Recognition of ribosomal protein uS2 by a helical minibinder

A surface rich in lysine and arginine posed a problem of placement as much as charge. Its flexible basic side chains offered salt bridges, but among them lay backbone groups and nonpolar patches, and any polar group buried there had to repay the cost of shedding water. The surface belonged to small ribosomal subunit protein uS2 from Malacoplasma, and its partner was a two-helix minibinder of 75 residues.

Target sequence: MPKKAEAKTGSSSKTTKRTVAKKDVKAEVNETNKTAEKVSSKKVNKTANSVDTNESSSNSTPSTGSKFELSSFKEKVAEIENNILQKIKENPTITGKPFRKLVSVNKLMETGAHIGLTTRKWNPKMKKFIYTKKGNNHIIDLLHTVISLNVAYNFLLDLVKANSNSESSPVLIVGTRGKTIKNHVKEQAKRSHAFYINERWLGGTLTNFSTITKSVAKFNNLILIHKNGEINKYTKKEQVELKKKTEKYAKYFSGIRTMKELPKVIILTDPEINKIAIKEARNLGIPVIAICNTNANPDLVDYVIPANNHSIKSVYLLVGLLCDAVAEAKGLPKAFAEKKDEEILLPEVIKRKPENRRQNNHSFNKN

Starting binder: MEELMELLDKVADKVDDANELILIFAEKAGPKVDEEVKEKLDEIVDESDSLHIAVEEYAQKARAEYFPMELKEEE

All structures and outcomes were computed rather than measured, so every verdict on binding was a prediction drawn from a modelled interface. Each variant carried swaps chosen by a script and was built from, and compared with, the best design so far, called the template.

1. The swap p.Glu20Tyr, in helix 1, scored far below the starting template. Glu20 had rested against the target's Gly178 and Ile312 and hydrogen-bonded to the backbone of Lys179. With tyrosine, the binder could not be placed reliably. A bulky neutral ring was probably a poor substitute for a carboxylate held so near the target's main chain.

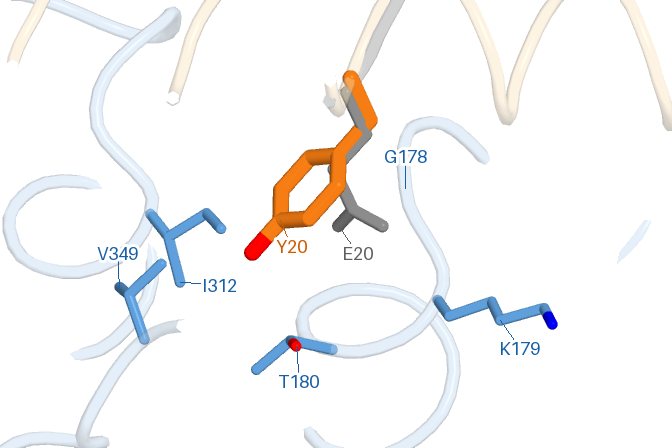
The p.Glu20Tyr variant laid onto the template's pose near target Gly178, Lys179 and Ile312, with the old side chain gray, the new one orange and target residues blue. In every panel, a dashed line is a polar contact in that particular model; the discussion ignores those that don't recur across predictions.

2. With p.Leu21Met, also in helix 1, the variant scored about level with the template and was not kept. Neither side chain made lasting contact with the target, consistent with a mild exchange of nonpolar groups outside the interface.

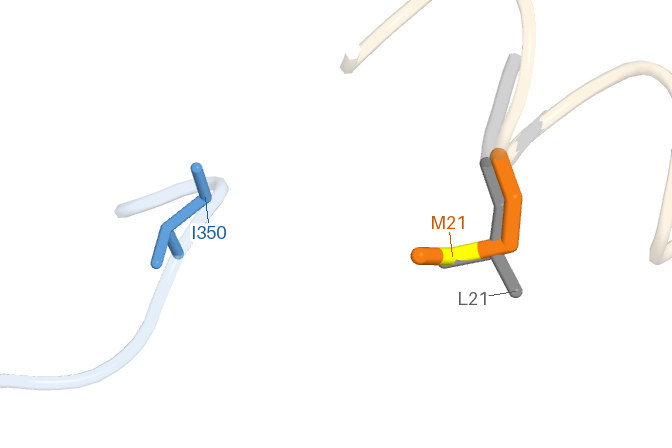
The p.Leu21Met swap, shown with target Ile350.

3. A charge reversal in helix 2, p.Glu56Arg, scored far below the template. Glu56 had formed a salt bridge with the target's Arg200 and lain against Ile273. The variant adopted a different pose, in which arginine only grazed target Leu117, Thr118, Asn137 and His310. Loss of the ion pair was a likely cause, perhaps compounded by repulsion from Arg200.

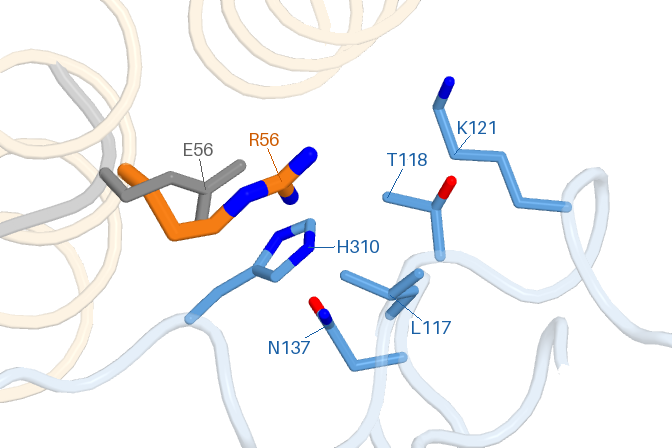
The p.Glu56Arg swap, with the old binder laid onto the new pose near target Leu117, Thr118, Asn137 and His310.

4. The helix 2 variant p.Lys61Phe scored far below the template. Lys61 had leaned on the target's Ile276, and no dependable pose emerged with phenylalanine. A rigid ring may have fitted less readily than lysine's flexible chain, but this contact alone did not explain so large a fall.

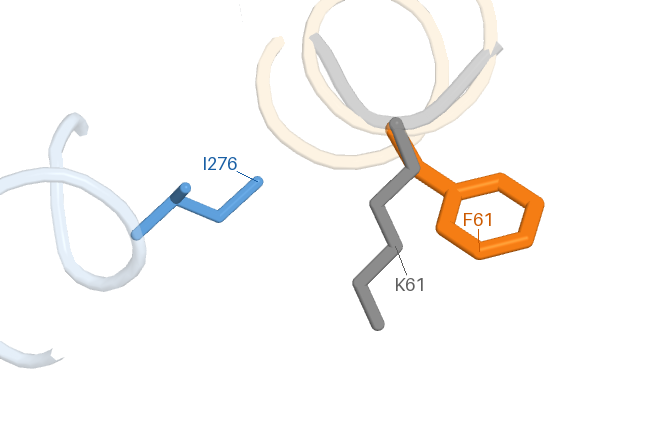
The p.Lys61Phe variant laid onto the template's pose beside target Ile276.

5. Late in helix 2, p.Glu70Asn scored much the same as the template, which stayed in place. The salt bridge from Glu70 to the target's Lys248 dwindled to a glancing contact. Binder Glu74 also lost its bridge to Lys218, while Asp46 gained packing against target Thr118. These outlying ion pairs apparently contributed little, as is common where water competes for the charges.

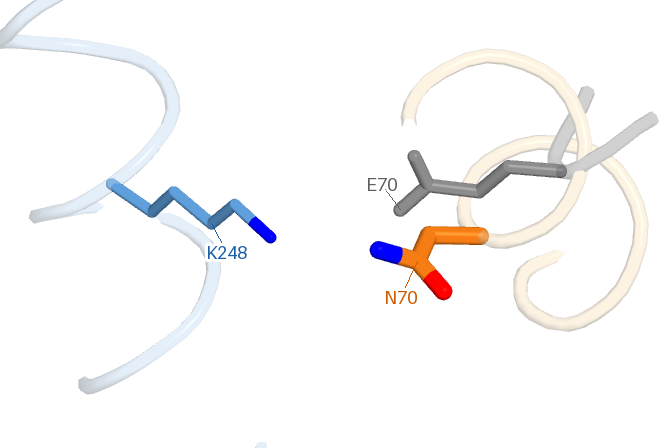
The p.Glu70Asn swap beside target Lys248.

6. Lengthening an acid in helix 2, p.Asp46Glu, gave a variant that scored above the template and replaced it. Like aspartate, glutamate hydrogen-bonded to the target's Thr118, paired with Arg120 and lay against Lys121, although binder Ser50 lost its hydrogen bond to that lysine. The partners were unchanged, so the gain may have reflected a more comfortable geometry allowed by the extra methylene.

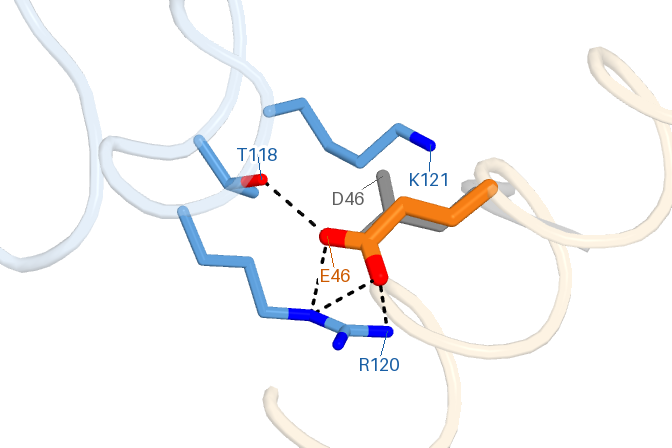
The p.Asp46Glu swap among target Thr118, Arg120 and Lys121.

7. Together, p.Glu20Trp and p.Leu23Tyr in helix 1 scored far below the new template. Glu20 had engaged the target's Gly178, Lys179 and Ile312, and Leu23 had nestled against His310. The variant had no well-defined placement. Crowding by the aromatic rings was plausible and agreed with the earlier tyrosine at position 20, but neither swap could be blamed individually.

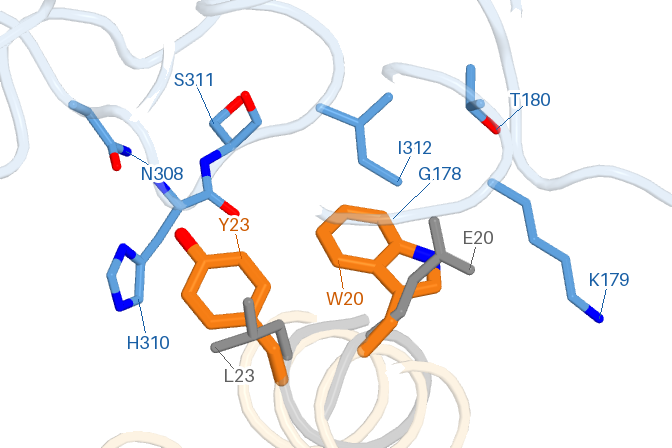
The p.Glu20Trp and p.Leu23Tyr variant laid onto the template's pose near target Gly178, Lys179, His310 and Ile312.

8. The variant p.Ile24Phe, in helix 1, also scored far below the template. Isoleucine had fitted against the target's Ile312 and Val349, whereas phenylalanine left the pose uncertain. Since both residues were hydrophobic, this patch seemed to discriminate by size and shape.

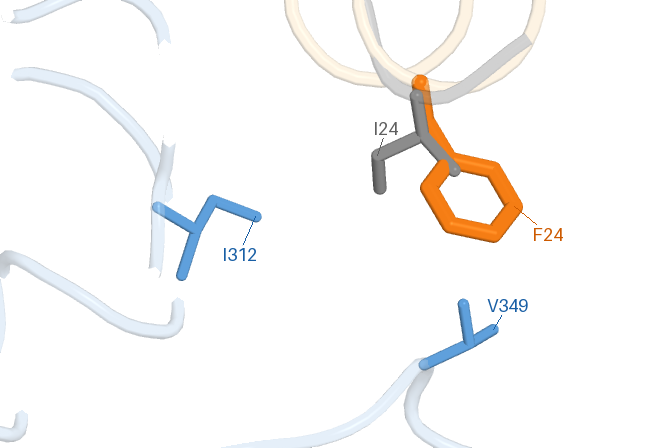
The p.Ile24Phe variant laid onto the template's pose beside target Ile312 and Val349.

9. Combining p.Asn19His in helix 1 with p.Lys72Glu in helix 2 scored roughly even with the template, and neither was carried forward. Asn19's hydrogen bond to the target's Arg177 gave way to histidine packing against the same residue. Glu72 brushed target Thr211, whereas lysine had held no steady contact. Binder Asp16 and Leu71 gained packing against Arg177 and Ser215, respectively, so small gains and losses may have cancelled.

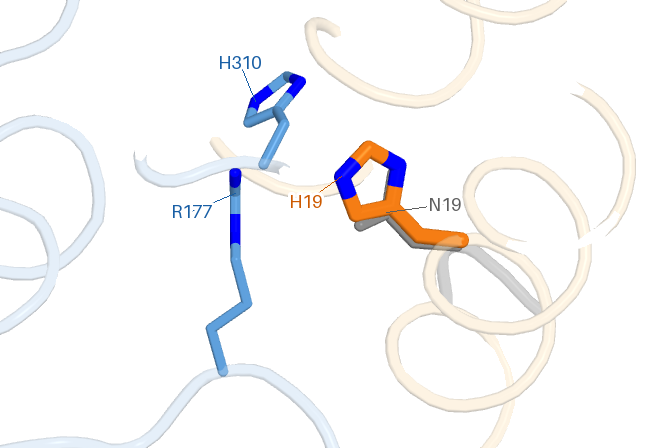
The p.Asn19His swap near target Arg177 and His310.

10. Truncation by p.Glu56Ala, in helix 2, scored far below the template. The salt bridge to the target's Arg200 vanished and the binder settled differently, with alanine only skimming target Ile115 and Asn137. Because alanine added neither bulk nor positive charge, the result suggested that the carboxylate itself was needed.

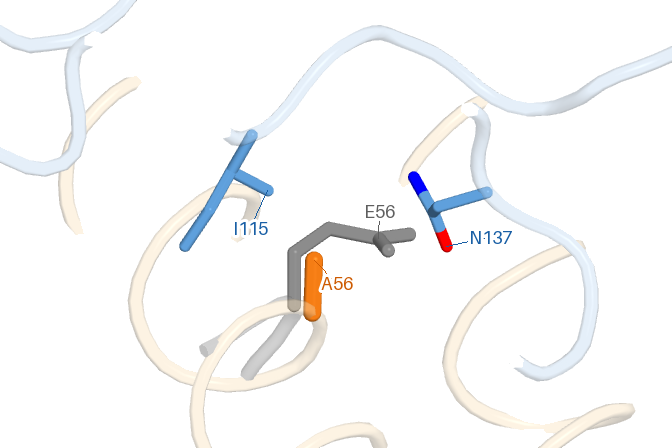
The p.Glu56Ala swap, with the old binder laid onto the new pose near target Ile115 and Asn137.

11. With p.Leu23Asn in helix 1, the design scored far below the template. Leucine's packing against the target's His310 was lost, and in an altered pose asparagine made only faint contact with Ile273. A short polar amide probably could not supply the same nonpolar surface, and its lower helix propensity may have added to the cost.

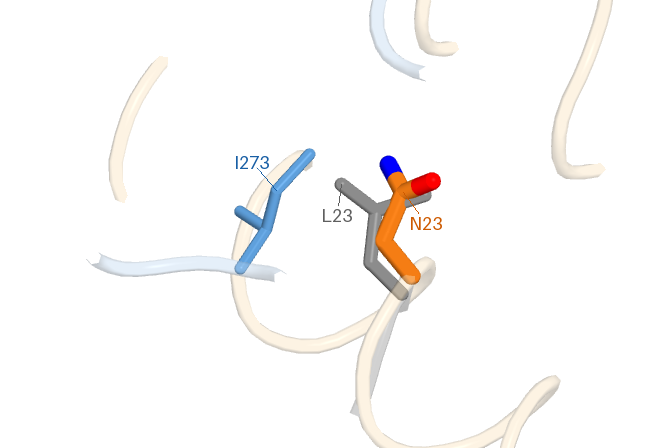
The p.Leu23Asn swap, with the old binder laid onto the new pose near target Ile273.

12. Neutralizing an acid in helix 1, p.Asp16Asn, scored above the template and was carried forward alongside Glu46. Asp16 had hydrogen-bonded to the backbone of the target's Gly178 and formed a salt bridge with Lys182. Asparagine gave up the bridge but bonded to the backbones of both Thr176 and Gly178. An amide, able to donate as well as accept hydrogen bonds and cheaper to desolvate, plausibly suited this loop better. Elsewhere, binder Leu71 gained contact with Ser215, while Gln60 lost its packing against Ile276, and Phe67 against Tyr249 and Phe253.

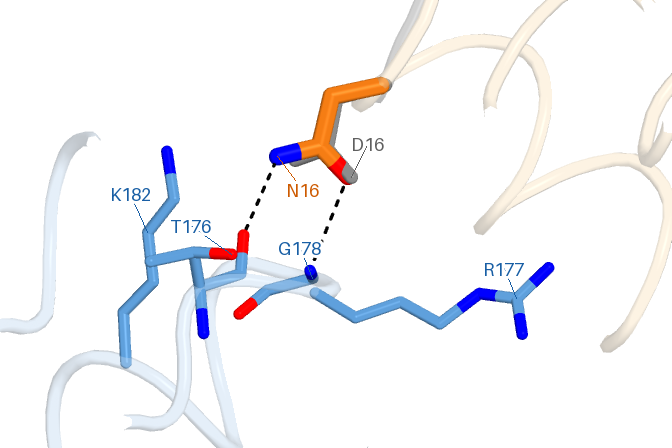
The p.Asp16Asn swap among target Thr176, Arg177, Gly178 and Lys182.

13. The helix 2 swap p.Glu56Trp scored far below the template. It removed the salt bridge to the target's Arg200, and no trustworthy pose remained. Basic, small and aromatic replacements had all fared badly here, pointing to the missing acid as the common cause.

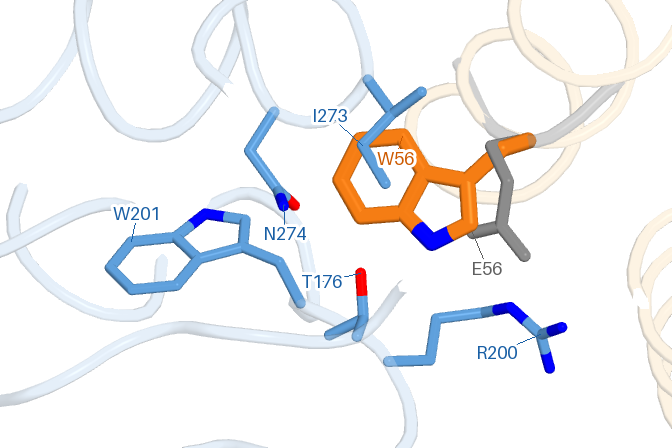
The p.Glu56Trp variant laid onto the template's pose near target Arg200, Trp201 and Ile273.

14. The adjacent helix 2 swaps p.Phe67Ile and p.Pro68Ala scored above the template, and both were kept. Neither old residue had steady target contact in that template. Ile67 lightly touched the target's Leu202, Ser215 and Phe253, and Ala68 grazed Thr211. The pose shifted: binder Asp9 gained a salt bridge to Lys248, Glu20 gained packing against Ile312, and Ala59 met Arg200, while binder Glu2 left Lys248 and Leu71 left Ser215. Removing proline may have regularized the helix and reseated the interface, but the effects of the two swaps could not be separated.

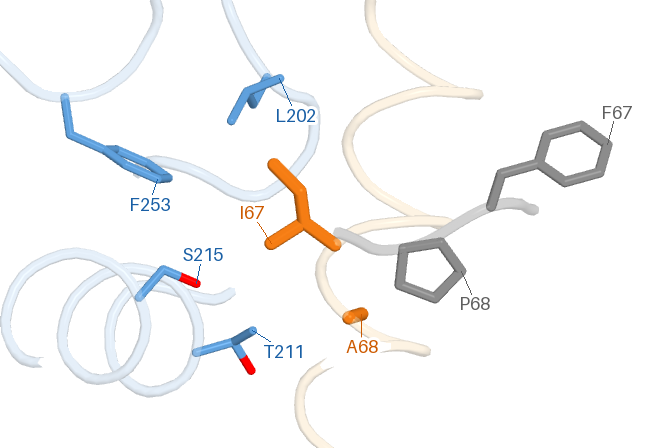
The p.Phe67Ile and p.Pro68Ala swaps, with the old binder laid onto the new pose near target Leu202, Thr211, Ser215 and Phe253.

The best design combined p.Asp16Asn, p.Asp46Glu, p.Phe67Ile and p.Pro68Ala. It scored far above the starting binder, and its interface was predicted with confidence.

Final binder: MEELMELLDKVADKVNDANELILIFAEKAGPKVDEEVKEKLDEIVEESDSLHIAVEEYAQKARAEYIAMELKEEE

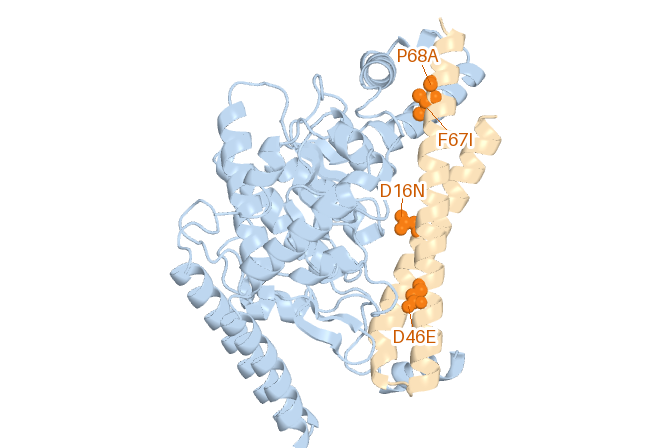
The final complex, with the target pale blue, the binder pale orange and side chains that differ from the start as orange spheres.

Overall, the predictions favored acids placed precisely against the target's arginines. The clearest case was binder Glu56 opposite Arg200, and at position 46, facing Arg120, glutamate was preferred to aspartate. In the final model, binder Asp9 and Asp13 also paired with Arg200, Asp49 paired with Arg177, and Gln60 hydrogen-bonded to Asn274 and nearby backbone, although these positions were never varied. Charge was not favored everywhere: a neutral amide did better at position 16, against the backbone of the target's Thr176 and Gly178, and the acid at position 70 appeared dispensable.

Along helix 1, the predictions favored keeping glutamate at position 20 beside the target's Lys179 backbone, leucine at 23 against His310, and isoleucine at 24 against Ile312 and Val349. In helix 2, they favored lysine at 61 and the pairing of isoleucine and alanine at 67 and 68. The changes to avoid, for predicted binding, were loss of the acid at 56, a short polar residue at 23, and aromatic bulk at 20, 24 or 61.